# Replacements in a nanobody against a bacterial DSBA-like thioredoxin domain-containing protein

The target was a bacterial DSBA-like thioredoxin domain-containing protein.

Target sequence: MTSATFAITWDYRCPFARNAHEHVLTGLAAGADWNVSFIPFSLGQAHVEEGQPSVWEKPEQDSGILALQAGVVIRDEYPDLFQAAHRALFAARHDEGRHLEDRAVIRETLTAVGLPADEVLARVDEGGLARVQAEHERYVASHSVWGVPTFIAGDQAVFVRLMDRAPLGAEAAPSIRAVERAVDLLTGWPELNEFKHTSIPR

Starting nanobody, numbered sequentially like the target: EVQLVESGGGLVQAGGSLRLSCVASGIPFSKSALAWYRQPPGNERDWVATIGPTIILYADSVKGRFTVSRDNAKNTLYLQMNSLEPEDTATYYCWDANGFIWGQGTLVTVSS

Here is the predicted structure of the unmutated complex.
């Protein structure tokens, strides 16, 4: 029986991170034998222009960093509920069109999945930003990560854009195949640099 | 096939107690995070309590009055509700967090 060990980067603002993470969460819920590490990566920080403050210096000016901090706190301190919260935060942004910089939106989303939202947000205020910064900077340095979603295994990292979703209730087999194929290519063919369907716009 | 079936609802007087059950099938129960929610008449569904492998959590409105528990051998989630108030009147649902699966609900009515 083959297991897979990999990491995957996310930022809740990215619809392609949403797609890939839906496939990963669907496989995990179906019992896939995976050891997955979820790695925060701030798209806001990746796109800081010359003369602009970093997200770490001015987090209140970035629309995505509050939710990312919440995701990290939940991953670390409420792991039993991380998968549910992770899916709900992506859905709040991409299915419900809500603004994740709004603290009330975060509180409502976390409460809906059975988390003590005020306690989570208090923990966010007590070092959530530093956790995100540390992991963001570590994977930029270690694997040259520049975007989301990035799949990581061993020394290899690949940016993978999946165009299809795995909504709640979807069959798990397609998601498991998609994820395992991505991981197989990333570890088994490091010389493969680019694989792009020409009919899909960038 | 995943299924969650609640039971134990009914009419109870204020100050009374009631125990709800939710029997689960088709999930890895002992490793699951499971929760109770309630929907008062004409209102949104509210979180009540959660139990997982490492956590037990309660909404502030029920702390000290409600106890969530589970029996892994029977794949059954419980909610013990004590000191019931008319504001506890609702349909109570169990929920599997990883699969986002809901039960059909069981009605609890607390009369004054």

All structures and binding effects described here were predicted by computation, and none was measured.

## The CDRs facing target D80 and L81

In round 1, the A33→I variant was predicted to perform far worse against the target than the starting design. A33, in CDR1, had rested against target D80, whereas the variant could not be placed reliably on the target. The branched isoleucine was probably too large for the space, and alanine was kept.

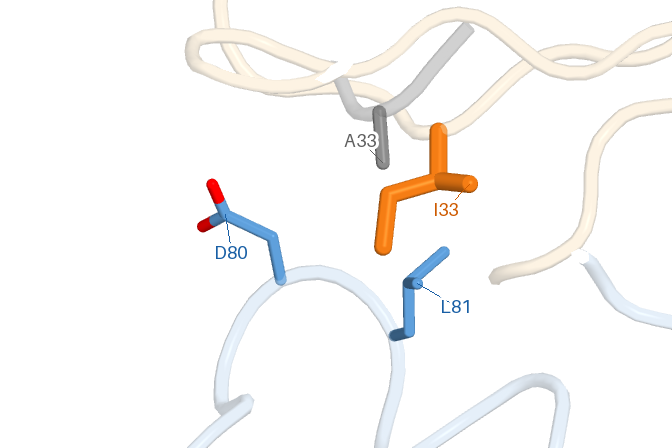
A33→I beside target D80 and L81, with the old side chain in gray, the new one in orange and target residues in blue. The close-ups each come from a single predicted structure, whose polar contacts are dashed; the discussion ignores those that don't recur across predictions.

Round 2 tested A97→L in CDR3, and predicted binding moved sharply downward. A97 had only grazed target L81 and A84, and no dependable binding arrangement emerged with leucine. A light contact does not necessarily mean there is room for a larger side chain. The starting design remained the best.

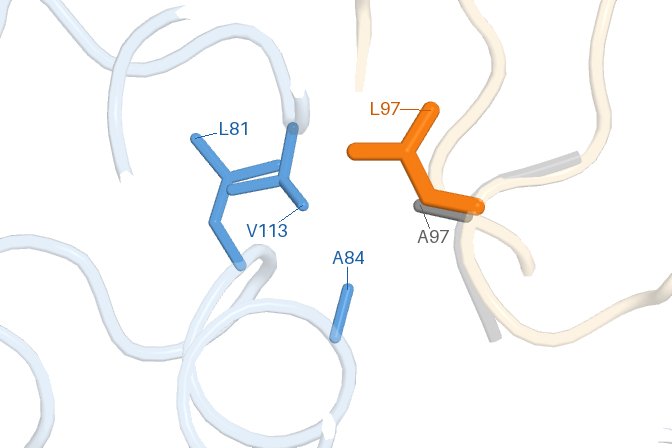
A97→L near target L81, A84 and V113.

In round 3, the effect of P53→K on predicted binding was positive. This CDR2 proline had leaned on target D80, while lysine formed a hydrogen bond to D80 through its backbone. Proline has no backbone NH to donate, so removing it plausibly allowed this bond. The variant became the best design so far, and K53 was carried forward.

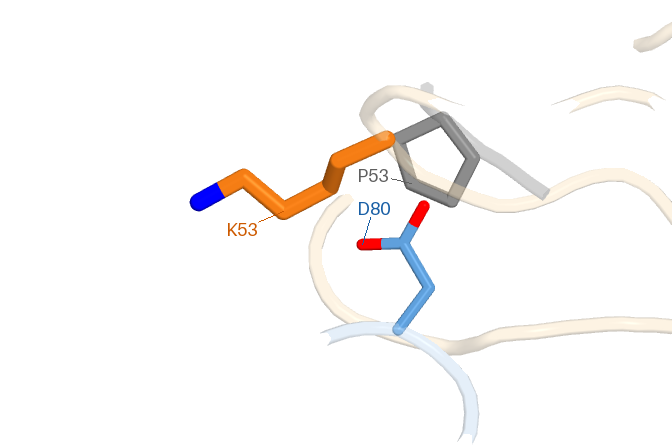
P53→K beside target D80.

## CDR3 position 100 and CDR2 position 50

With F100→S in round 4, the binder's predicted affinity fell steeply. The CDR3 phenylalanine had lain across target A84, R87, V113 and L168, and serine reached only L168. A small polar side chain apparently could not cover this largely nonpolar patch, and F100 stayed.

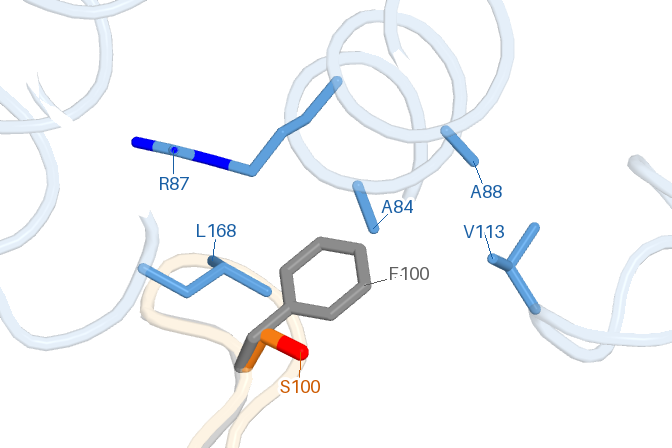
F100→S with target A84, R87, A88, V113 and L168.

In round 5, the T50→F variant performed far worse in prediction than the best design so far. T50, in CDR2, had sat against target L81, and with phenylalanine the binder's placement became uncertain. A ring might seem a good partner for leucine, but it probably crowded this site. Threonine was retained.

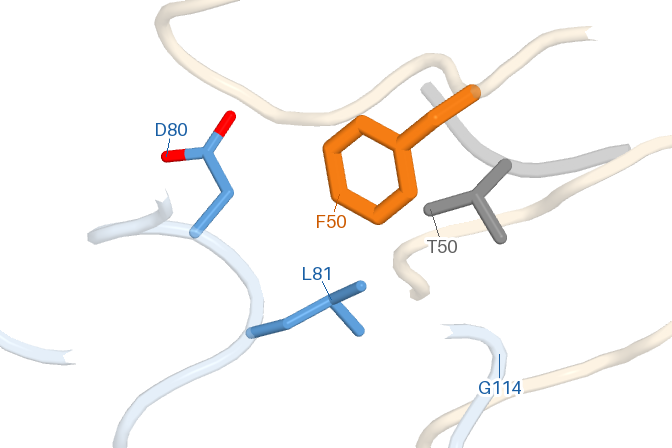
T50→F near target D80, L81 and G114.

Round 6 tested F100→E, and expected binding went far downward. Like serine, glutamate kept the contact with target L168 but lost A84, R87 and V113, and it formed no salt bridge with R87. Binder P28 also parted from target A29, A30 and G31. The result again suggested a need for a broad nonpolar side chain, and the replacement was dropped.

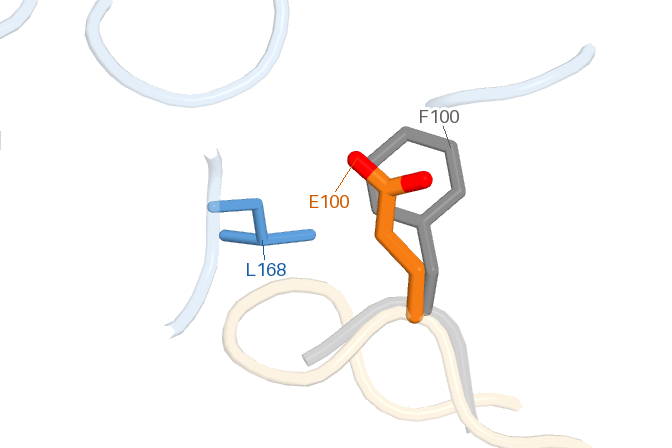
F100→E near target L168, with the old binder laid onto the new pose.

## CDR2 positions 57 and 52

In round 7, the predicted effect of L57→I on binding was strongly negative. L57 had lightly brushed target L81, G114 and P116, whereas isoleucine settled against P116. Binder T50 gained a hydrogen bond to the backbone of target G114, and binder P28 lost its contacts with target A29 to G31. These shifts did not clearly account for so large a loss from a mere isomer. Leucine stayed.

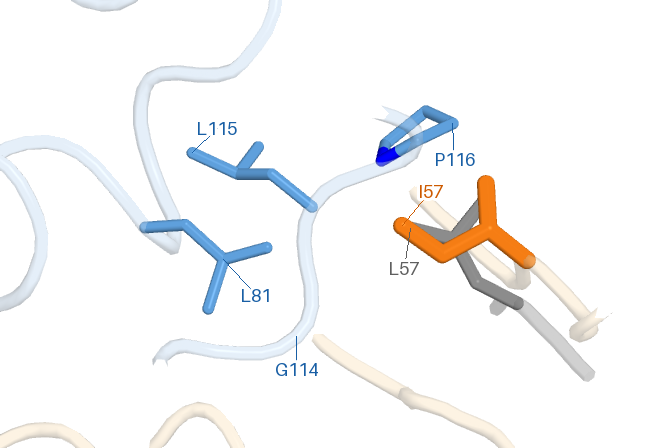
L57→I with target L81, G114, L115 and P116.

When L57→W was made in round 8, modelled affinity dropped sharply. Tryptophan pressed against target P116 and E119, so the contacts offered no obvious reason for the decline. Both replacements at this position made firmer contact with P116 and fared badly, suggesting that leucine's particular shape mattered more than added contact. L57 was again kept.

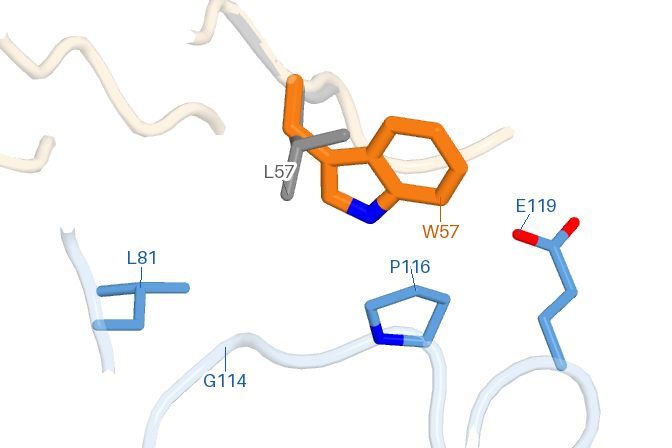
L57→W with target L81, G114, P116 and E119.

In round 9, the G52→A variant was predicted to perform far worse than the best design so far and was discarded. G52 had made only glancing contact with target D80, yet one added methyl group left the complex without a trustworthy model. Glycine may allow the close approach or backbone shape that lets the following CDR2 residues bond to D80.

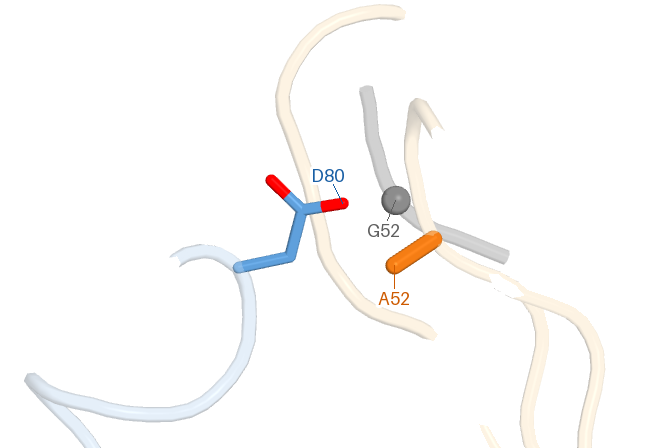
G52→A beside target D80.

## CDR3 and the CDR2 glycine

Round 10 tested F100→L, and the direction of predicted binding was steeply downward. Although hydrophobic, leucine also kept only target L168 of the phenylalanine's partners. Binder Y37 and T50 gained hydrogen bonds to the backbone of target T111 and G114, respectively, and binder W47 met target P116, while binder P28 left target A29 to G31. The gains did not compensate, and F100 was kept. Taken with serine and glutamate, this implied that the site needed the ring's size and flat shape as well as its nonpolar character.

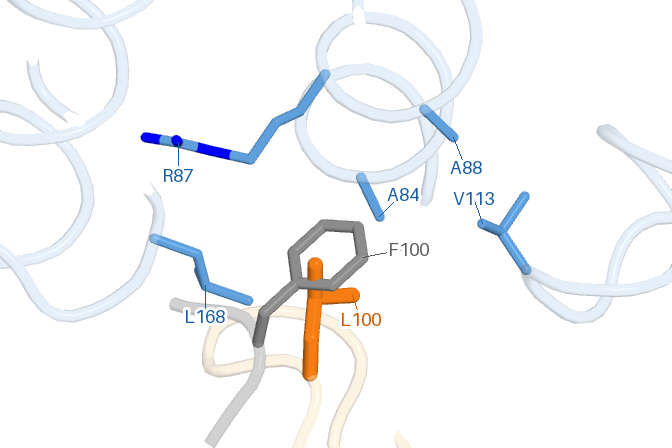
F100→L with target A84, R87, A88, V113 and L168.

In round 11, the computed effect of A97→L, now combined with K53, was strongly negative. As before, alanine's slight contact with target L81 and A84 gave way to a binder that could not be positioned with confidence. The change in CDR2 had evidently not made leucine tolerable here, and A97 stayed.

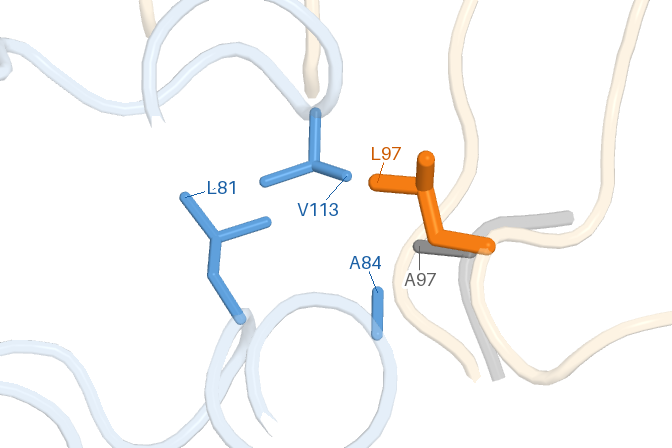
A97→L near target L81, A84 and V113.

With G52→N in round 12, predicted affinity fell a long way. Glycine had skimmed target D80, and although asparagine can in principle hydrogen-bond to aspartate, no reliable complex was obtained. Since a polar and a nonpolar replacement had both failed, the position probably left little room for any side chain. Glycine was retained.

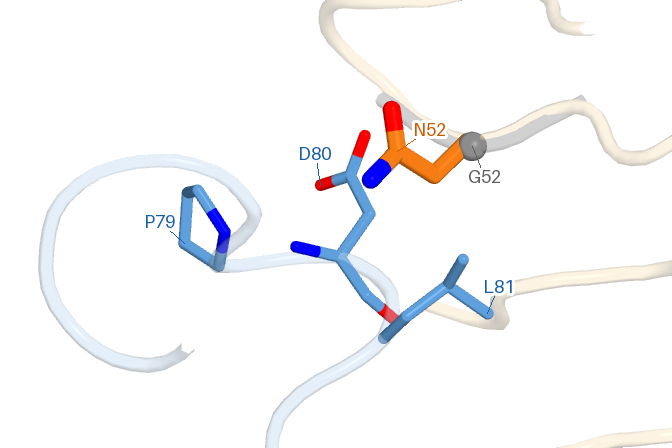
G52→N near target P79, D80 and L81, with the variant laid onto the earlier design's pose.

## The CDR2 tip and CDR3 position 99

In round 13, the I55→M variant was predicted to perform better than the best design so far. Both residues made a backbone hydrogen bond to target D80 and nestled against D80 and L81, so the contacts did not explain the gain. The flexible, unbranched methionine may have fitted that surface more comfortably. M55 was carried forward alongside K53.

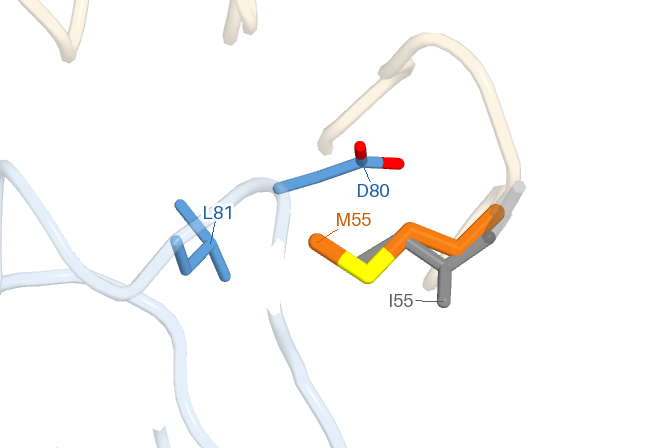
I55→M beside target D80 and L81.

Round 14 tested K53→E, and predicted binding stayed about level. Glutamate preserved the backbone hydrogen bond to target D80 while bringing a like charge close to it, and binder N98 gained contact with target Q83. Tolerance of this charge reversal suggested that the benefit in round 3 came mainly from the backbone rather than from lysine's charge. The best design so far kept K53.

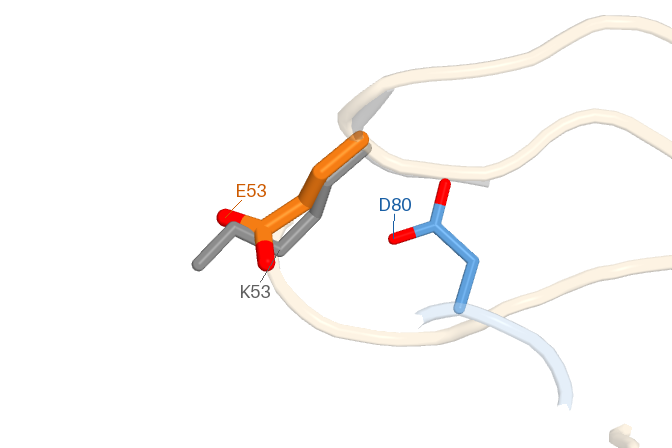
K53→E beside target D80.

In round 15, the effect of G99→F in CDR3 on predicted binding was positive, and the replacement was adopted. Glycine had grazed target A29 and L168, and phenylalanine only brushed L168. Elsewhere, binder A33 came against target L81, and binder Y37 both settled on target A112 and gained a hydrogen bond to the backbone of T111. The benefit was therefore probably indirect, through a slight reseating of the binder. Binder P28 lost its contacts with target A29 to G31, as in several poorer variants, suggesting that they were not essential.

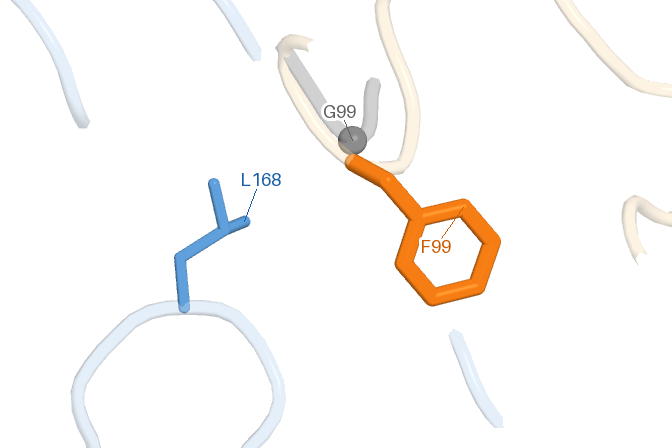
G99→F near target L168, with the old binder laid onto the new pose.

## The final interface

The best design overall combined P53→K, I55→M and G99→F. It was predicted to bind far better than the starting design, and its interface was modelled with confidence.

Final sequence: EVQLVESGGGLVQAGGSLRLSCVASGIPFSKSALAWYRQPPGNERDWVATIGKTMILYADSVKGRFTVSRDNAKNTLYLQMNSLEPEDTATYYCWDANFFIWGQGTLVTVSS

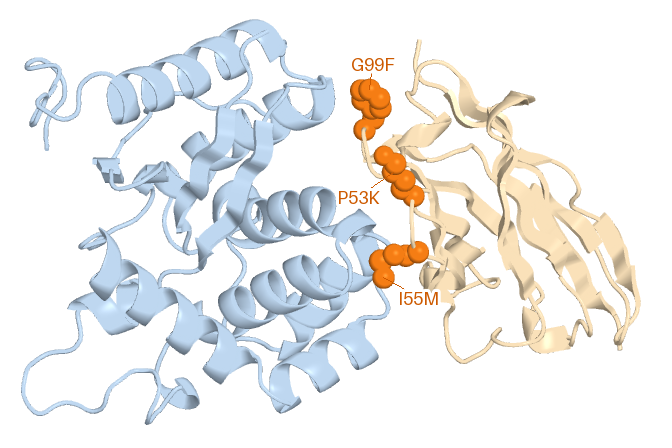
The final complex, with the target in pale blue, the binder in pale orange and the side chains that differ from the start as orange spheres.

The predictions favored a binder that engaged three parts of the target. Around target D80, binder K53, T54 and M55 made backbone hydrogen bonds to the aspartate, with a further bond from T54. Position 53 appeared to need a free backbone NH more than a particular charge. Methionine was preferred to isoleucine at 55, and leucine to isoleucine or tryptophan at 57. Both M55 and L57 ended up against target Y78.

The nonpolar patch of target A84, A88, V113 and L168 favored phenylalanine at binder position 100, with W95 also covering V113. Phenylalanine was preferred to glycine at 99, despite little direct contact.

Along target T111 to P116, binder Y37, W47 and T50 hydrogen-bonded to the backbone, and W47 lay over G114 to P116. Nearby, binder K63 formed a salt bridge with target E119, while binder D60 placed a like charge close to it. Of these binder positions, only 50 was varied.

The predictions argued against replacing F100 with a smaller or charged residue, and against adding bulk at binder A33, T50, G52 or A97. These small residues, facing target D80, L81 and A84, probably allowed the close approach on which the rest of the interface depended.